Mutations in a minibinder designed against the diversity-generating retroelement protein Avd

The surface of Avd covered by the binder was formed by helices and a short loop. Leucines, a tyrosine and a loop phenylalanine made it largely hydrophobic, with charged side chains lying among and beside them. The binder, a helical protein of 70 residues, met this surface mainly through its second and third helices. All structures and binding effects described here were computed, and none was measured.

Target sequence: MRKRTKDYRPRSPLFVKTYDFLLWLIPLTLKFPKSQRFLLAERLSKIALDFYDLILDAVMSPEHQAERLDEADRLLTKMRLYIRLSYDLKCIGQGQFEHAARRVDEIGRLIGGWKRKRASEKRKQERQATTGQR

Starting binder sequence: NEEEKKLLEKLIKKMDEIERKLKAGEITADEAYRRLVEVFKEFKSDDEEIKEKFKKKFFEVLDAILKALE

Computed backbone of the complex, before any changes:
Amino acid sequence: MRKRTKDYRPRSPLFVKTYDFLLWLIPLTLKFPKSQRFLLAERLSKIALDFYDLILDAVMSPEHQAERLDEADRLLTKMRLYIRLSYDLKCIGQGQFEHAARRVDEIGRLIGGWKRKRASEKRKQERQATTGQR
Amino acid sequence: NEEEKKLLEKLIKKMDEIERKLKAGEITADEAYRRLVEVFKEFKSDDEEIKEKFKKKFFEVLDAILKALE
């Protein structure tokens, strides 16, 4: 019995962990010191929200899913740098930096898992199509 | 004011030089990042237009650093 994709619905671990991370991150950016806030607060929040929008879009638009996941990976890379910058500019402490890094790494592993599952399902479909030809 | 405008011009020139050296391979991405952080520490202004100009150039250089880290 062939299975359809079900691991990346809005209630999957990826979406739960990303939403919980947003609930932690966004209020934190609003507390950045005023002198650094103009630089980072909006940018970091926007990157995180855009990431969530991309993974939602990947679920809603299966034909664009591969592109959306690649874009999501690029946003995670940018998010890691902005989190480091927030620490280097003293907007967050070491514990907050380490916590955010762990959360982003976990989310990145879930994206990687999704990409591997897609590749496996594509190979399965290709084998079935080849077997049914001629 | 004029002091803040002169400071902005100085820091944009520093950021241009960081970006130029990075793209020419004269400094590493890590060194460019460290220099960029020091440029931010020199910046002071309450003027919204000056802050926007600084921010635009700052993130152009940061994006170049990101690309070099790929």

In the starting model, binder Tyr33 lay against target Leu81, Arg84, Leu85 and Asp88, while binder Asp30 formed a salt bridge with Arg84. Binder Phe40, Phe43, Lys51, Phe54 and Lys55 gathered around target Phe38. Further along helix 3, Phe58, Phe59, Leu62 and Leu66 covered a stretch of the target running from Leu39 past Tyr82 to Lys78. Each trial made one mutation in the binder and was compared with the best design so far, initially the starting sequence.

Trial 1 tested Tyr33Ile in helix 2. The tyrosine had packed against target Leu81, Arg84, Leu85 and Asp88 and was hydrogen-bonded to Asp88. The mutation was predicted to weaken binding. Isoleucine reached only Leu81 and Arg84, and although binder Val37 and Leu62 picked up contacts, binder Phe58 lost target Leu85. A shorter side chain without a hydroxyl probably could not replace both the ring's coverage and its hydrogen bond.

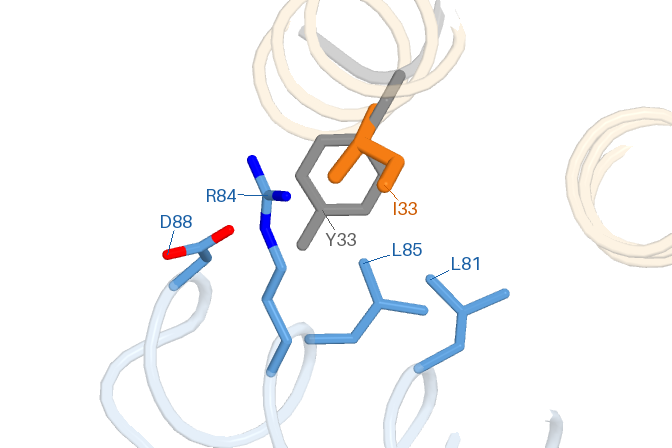
Tyr33Ile beside target Leu81, Arg84, Leu85 and Asp88, with the old side chain in gray, the new one in orange and target residues in blue. Here and below, any dashes link polar atoms that lie close in one sampled model; a bond that most other predictions lack is treated as absent in the text.

In trial 2, Tyr33Lys placed a flexible, positively charged side chain where the ring had spanned target Leu81 to Asp88. The calculation strongly disfavored it. No reliable bound arrangement emerged, so the lysine's contacts could not be assigned. Its narrow chain may have covered the leucines poorly while bringing a like charge near target Arg84.

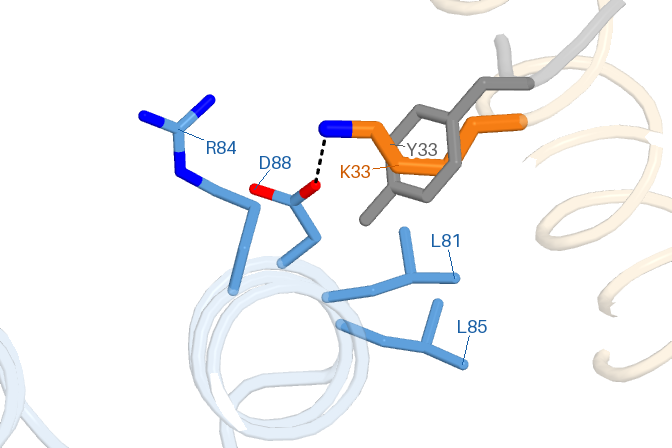
Tyr33Lys with target Leu81, Arg84, Leu85 and Asp88.

Trial 3, Phe59Gly, removed a helix 3 side chain that had rested on target Leu39, Arg43 and Tyr82. The change was predicted to be neutral and was not kept. Glycine only grazed Arg43, but binder Lys41 now met target Leu89 and binder Phe54 met target Leu39. The ring thus appeared dispensable, perhaps because packing elsewhere made up for it.

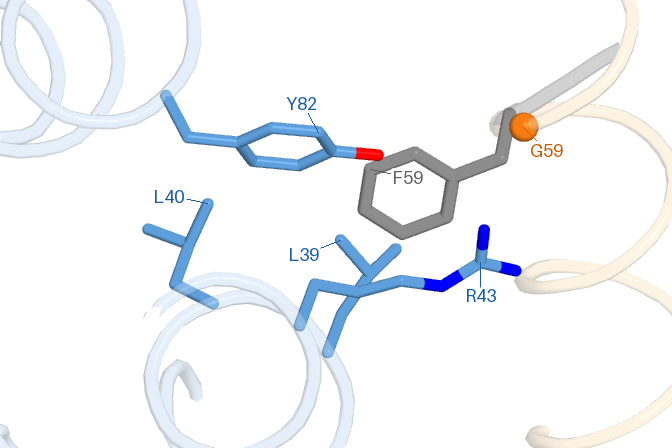
Phe59Gly with target Leu39, Leu40, Arg43 and Tyr82.

Trial 4 introduced Tyr33Glu, putting a negative charge in place of the tyrosine that had hydrogen-bonded to target Asp88. This design scored below the best design so far. The glutamate formed a salt bridge with target Arg84 and touched Leu85, but it lost Leu81 and sat close to the similarly charged Asp88. Repulsion and reduced packing likely outweighed the new ion pair.

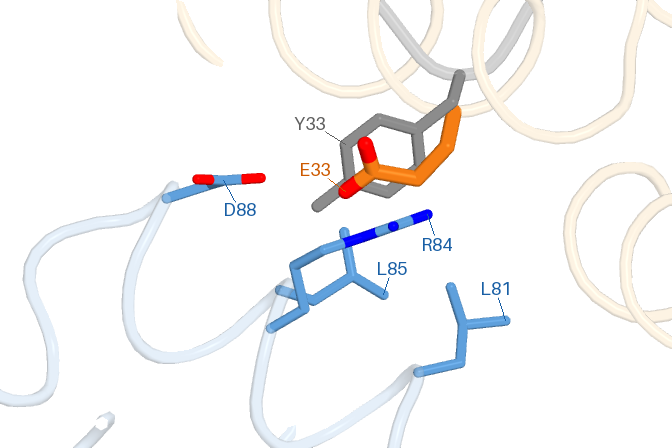
Glutamate replacing Tyr33 near target Leu81, Arg84, Leu85 and Asp88.

Trial 5 examined Phe58Arg, at a helix 3 position whose ring had contacted target Leu39 and Leu85. The variant was predicted to bind much worse, and the complex could not be modelled with confidence. A plausible cause was the cost of burying a charge between leucines, which offer it no polar partner.

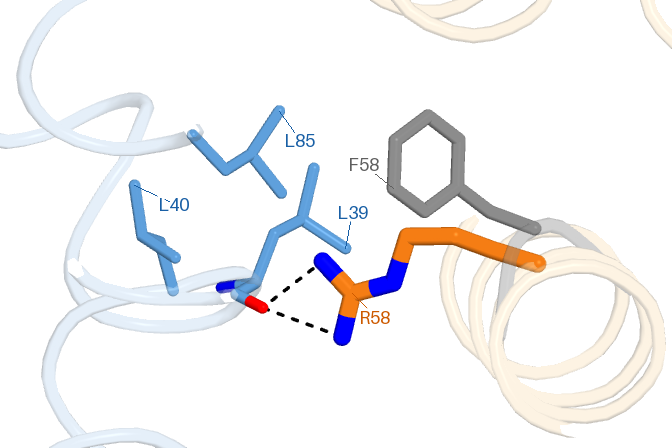
Phe58Arg with target Leu39, Leu40 and Leu85.

In trial 6, Phe40Met altered a helix 2 residue that had touched target Gln36, Phe38, Leu39 and Leu89. Predicted binding was essentially unchanged, and the phenylalanine was retained. Methionine preserved the hydrophobic contacts, although the contact with Gln36 and the salt bridge from binder Asp30 to target Arg84 disappeared. A flexible nonpolar chain seemed adequate here.

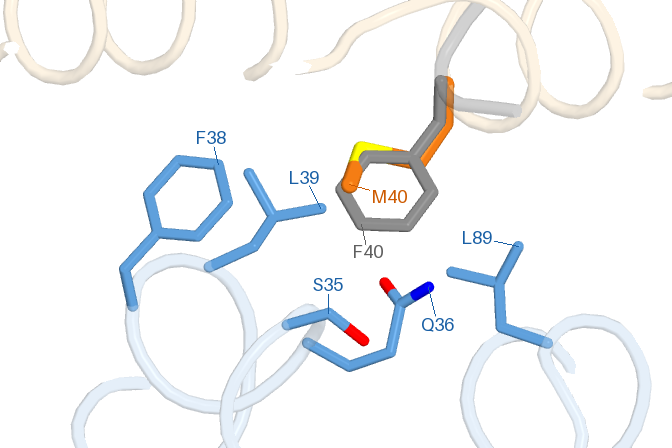
Phe40Met among target Ser35, Gln36, Phe38, Leu39 and Leu89.

Trial 7, Phe58Trp, enlarged the aromatic ring lying against target Leu39 and Leu85. It was predicted to be strongly deleterious. Tryptophan still touched both leucines, and binder Lys41 gained target Leu89, but binder Tyr33 no longer packed against Asp88 and binder Lys55 lost Leu39. The larger ring may have displaced its neighbors, although these modest changes did not fully explain so large an effect.

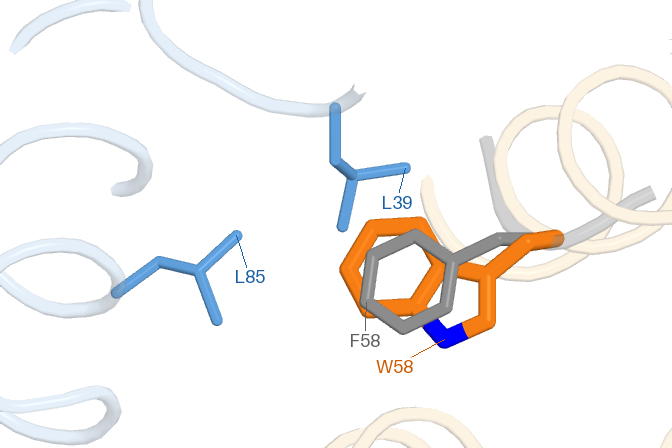
Phe58Trp with target Leu39 and Leu85.

Trial 8 tested Tyr33Arg, replacing the ring that had covered target Leu81, Arg84 and Leu85 and bonded to Asp88. The design scored far below the best design so far. Arginine formed a salt bridge with Asp88 and packed on Leu81 and Arg84, but it lost Leu85 and brought its charge close to that of Arg84. The salt bridge from binder Asp30 also vanished, while binder Leu62 and Ile65 gained leucine contacts. In this setting, repulsion and lost interactions may have cost more than the gains repaid.

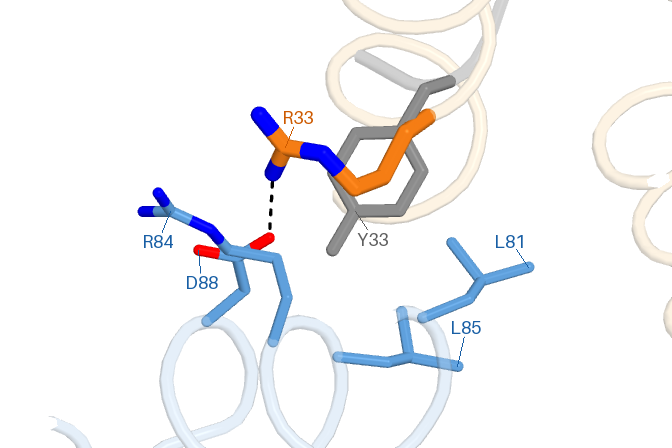
Tyr33Arg with target Leu81, Arg84, Leu85 and Asp88.

In trial 9, Glu52Lys reversed the charge of a helix 3 residue that had no persistent contact with Avd. The calculation neither favored nor disfavored it, and it was not adopted. The lysine also stayed clear of the target, which probably explained why the charge mattered so little.

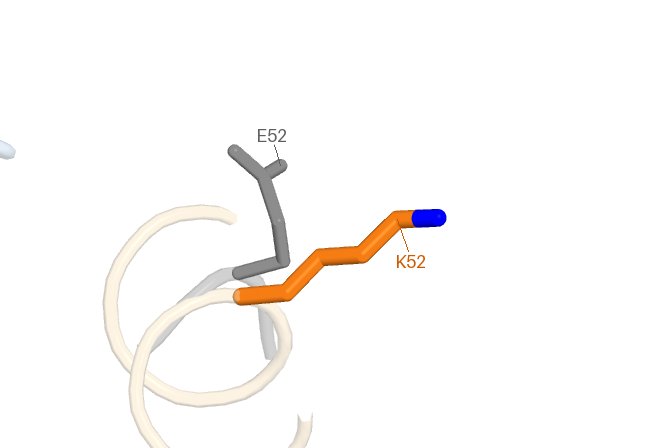
Glu52Lys, with no target residue near enough to be drawn.

Trial 10, Phe59Thr, put a small polar side chain in place of the ring on target Leu39, Arg43 and Tyr82. The mutation was predicted to strengthen binding and was carried into the best design so far. Threonine packed against Arg43, while binder Lys41 gained target Leu89 and binder Phe54 gained target Leu39. Those gains had also accompanied glycine, so they could not alone explain the result. Threonine may have offered the same relief from bulk while keeping a useful contact with Arg43 and leaving the helix less flexible than glycine would.

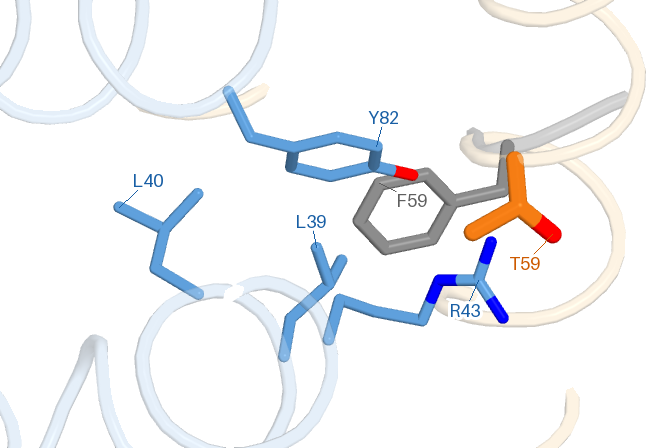
Phe59Thr with target Leu39, Leu40, Arg43 and Tyr82.

Trial 11 added Leu66Lys to the Thr59 design. The leucine, late in helix 3, had contacted target Thr77, Lys78 and Leu81. The variant was predicted to bind worse. Lysine kept Thr77 and Lys78 but lost Leu81, suggesting that hydrophobic coverage of that leucine mattered. An added positive charge near Lys78 may also have been costly.

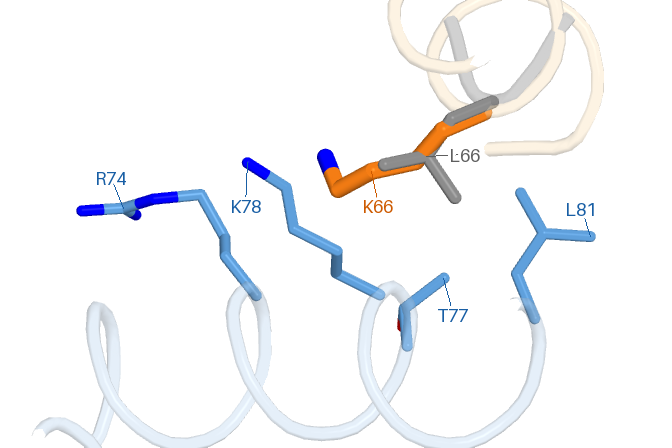
Leu66Lys near target Arg74, Thr77, Lys78 and Leu81.

Trial 12 examined Lys55Tyr in helix 3. In the best design so far, this lysine had packed along target Phe38 and Leu39 and formed a salt bridge with Glu42. The mutation was strongly disfavored by the calculation. Tyrosine retained the packing but not the salt bridge, and binder Phe40, Phe43 and Lys51 all lost contact with Phe38. The rigid ring probably disturbed the cluster around that loop residue, where lysine had supplied both a slender nonpolar stem and a complementary charge.

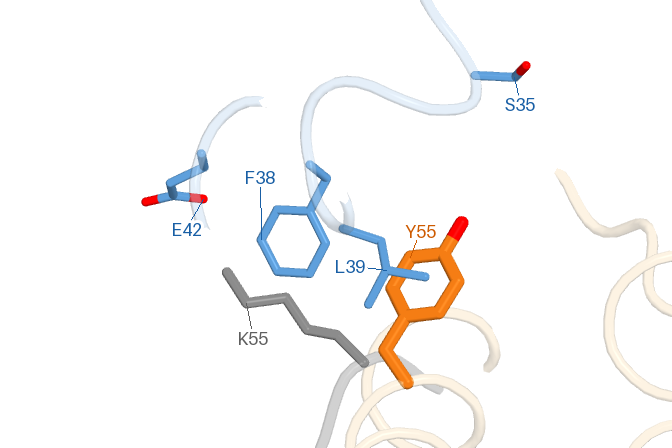
Lys55Tyr with target Ser35, Phe38, Leu39 and Glu42.

In trial 13, Tyr33Leu replaced a tyrosine that now packed on target Leu81, Arg84 and Leu85 and hydrogen-bonded to Asp88 and the Leu85 backbone. The change was predicted to be deleterious. Leucine touched Leu81 and Leu85, and binder Leu62 gained Leu85, but the hydrogen bonds and the Arg84 contact were gone. As with isoleucine, hydrophobicity alone seemed insufficient.

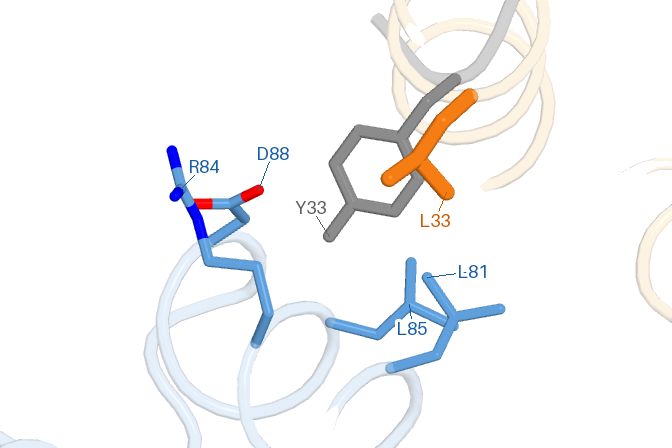
Tyr33Leu with target Leu81, Arg84, Leu85 and Asp88.

Trial 14, Phe58Glu, substituted an acidic side chain for the ring between target Leu39 and Leu85. It was predicted to weaken binding greatly. Glutamate contacted neither leucine and merely brushed Tyr82. Binder Phe40 shifted from Gln36 and Phe38 toward Leu85, and binder Phe43 also lost Phe38. Together with the arginine and tryptophan results, this suggested a site that needed a nonpolar group of about phenylalanine's size.

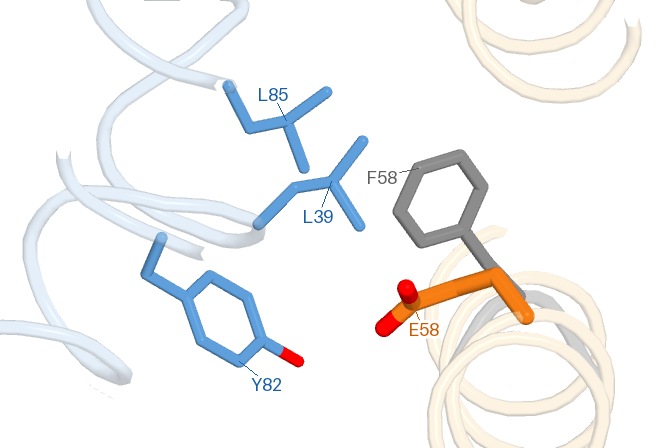
Phe58Glu with target Leu39, Tyr82 and Leu85.

Trial 15 tested Leu62Val, shortening a helix 3 side chain that had packed on target Leu81 and Tyr82. The variant scored above the best design so far and replaced it, so that Thr59 and Val62 were both carried forward. Valine touched only Tyr82. Binder Tyr33 gained a hydrogen bond to the backbone of target Arg84, while binder Phe40 lost Phe38. The smaller residue may have let the binder settle into a position that suited Tyr33, though the contacts did not establish this.

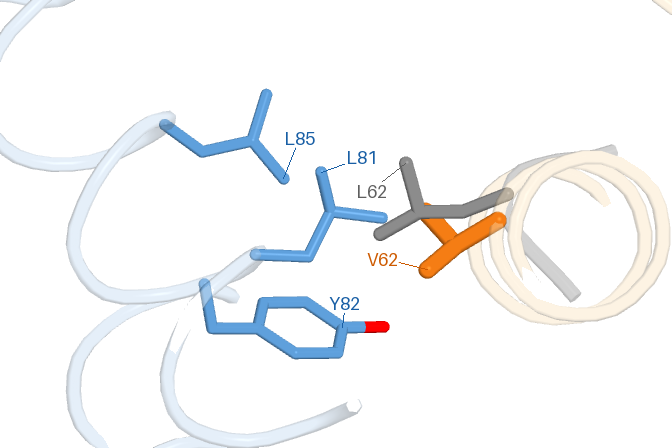
Leu62Val with target Leu81, Tyr82 and Leu85.

In trial 16, Phe54Ala removed a helix 3 ring that had lain against target Phe38 and Leu39. The resulting design was predicted to bind far worse. Alanine made no lasting contact with the target. Binder Lys55 also lost a hydrogen bond to the Phe38 backbone, and binder Thr59 lost Arg43. The ring probably both covered the hydrophobic loop and helped hold helix 3 in place.

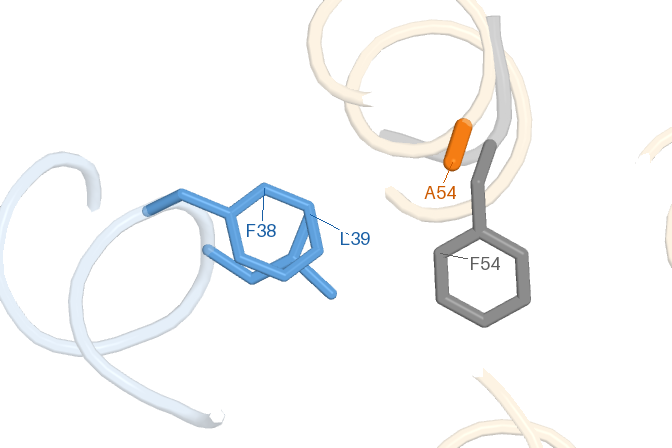
Phe54Ala with target Phe38 and Leu39.

Trial 17, Glu70Gln, neutralized the side chain of the binder's C-terminal residue, which had made only glancing contact with target Arg74. It scored level with the best design so far and was not kept. Glutamine was just as marginally engaged, so the charge at this loose end apparently contributed little.

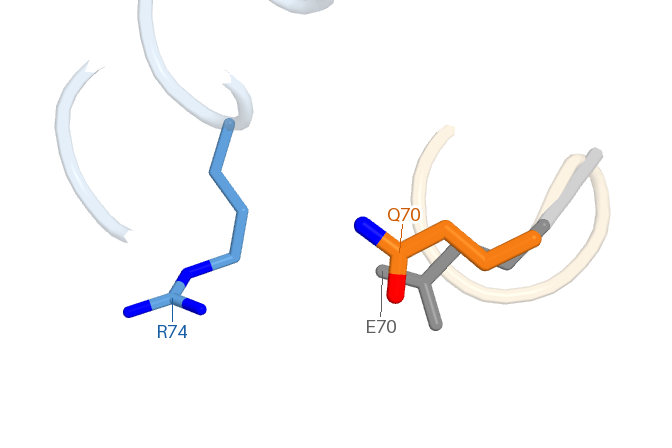
Glu70Gln near target Arg74.

Trial 18 repeated Tyr33Arg, now in the design carrying Thr59 and Val62. Here the tyrosine had packed on target Leu81, Arg84, Leu85 and Asp88, with hydrogen bonds to Asp88 and the backbone of Arg84 and Leu85. This time the mutation was predicted to be neutral, and tyrosine was retained. Arginine again paired with Asp88, packed on Leu81 and Arg84, and lay near the like charge of Arg84. Elsewhere, binder Val37 gained target Asp88, Phe40 regained Phe38 and Val62 reached Leu81. Since the arginine's own contacts matched those in trial 8, the difference probably lay in how the surrounding interface accommodated it.

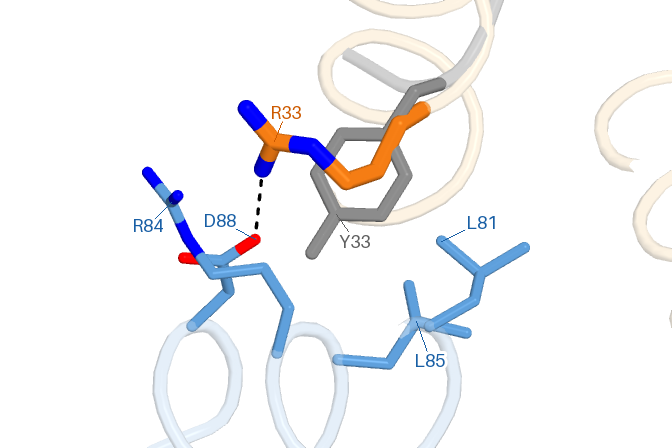
Tyr33Arg in the Thr59 and Val62 design, with target Leu81, Arg84, Leu85 and Asp88.

The best design overall was that of trial 15, carrying Phe59Thr + Leu62Val. It was predicted to bind far better than the starting design, and its interface was modelled with confidence, including a salt bridge between binder Asp63 and target Lys78.

Final binder sequence: NEEEKKLLEKLIKKMDEIERKLKAGEITADEAYRRLVEVFKEFKSDDEEIKEKFKKKFTEVVDAILKALE

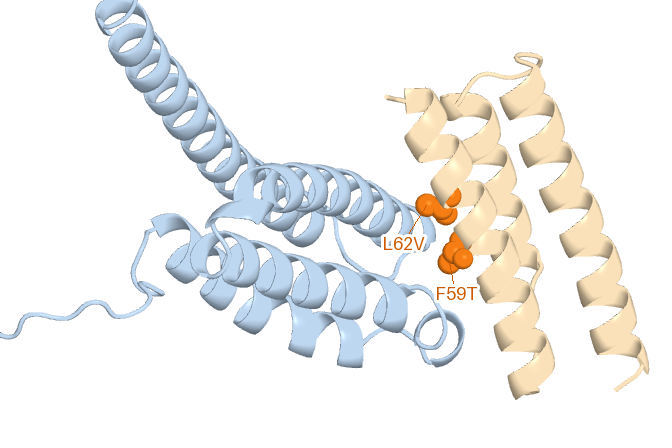
The final complex, with the target in pale blue, the binder in pale orange and the side chains that differ from the start as orange spheres.

Overall, the predictions favored a binder anchored by aromatic residues: phenylalanine at position 58 against target Leu39 and Leu85, phenylalanine at 54 against Phe38 and Leu39, and tyrosine at 33, combining packing with hydrogen bonds around Arg84, Leu85 and Asp88. They also favored lysine at binder position 55, reaching past the loop to target Glu42, and leucine at 66, covering Leu81. Smaller side chains were preferred at binder positions 59 and 62, namely threonine beside target Arg43 and valine beside Tyr82. Position 40 accepted either nonpolar residue tried, and the charge changes at 52 and 70 made little predicted difference.

The calculations argued against charge or extra bulk at binder position 58, truncation at 54, tyrosine at 55 and lysine at 66. At position 33, between the opposite charges of target Arg84 and Asp88, no aliphatic or charged replacement scored above tyrosine, and arginine matched it only in the design with Thr59 and Val62.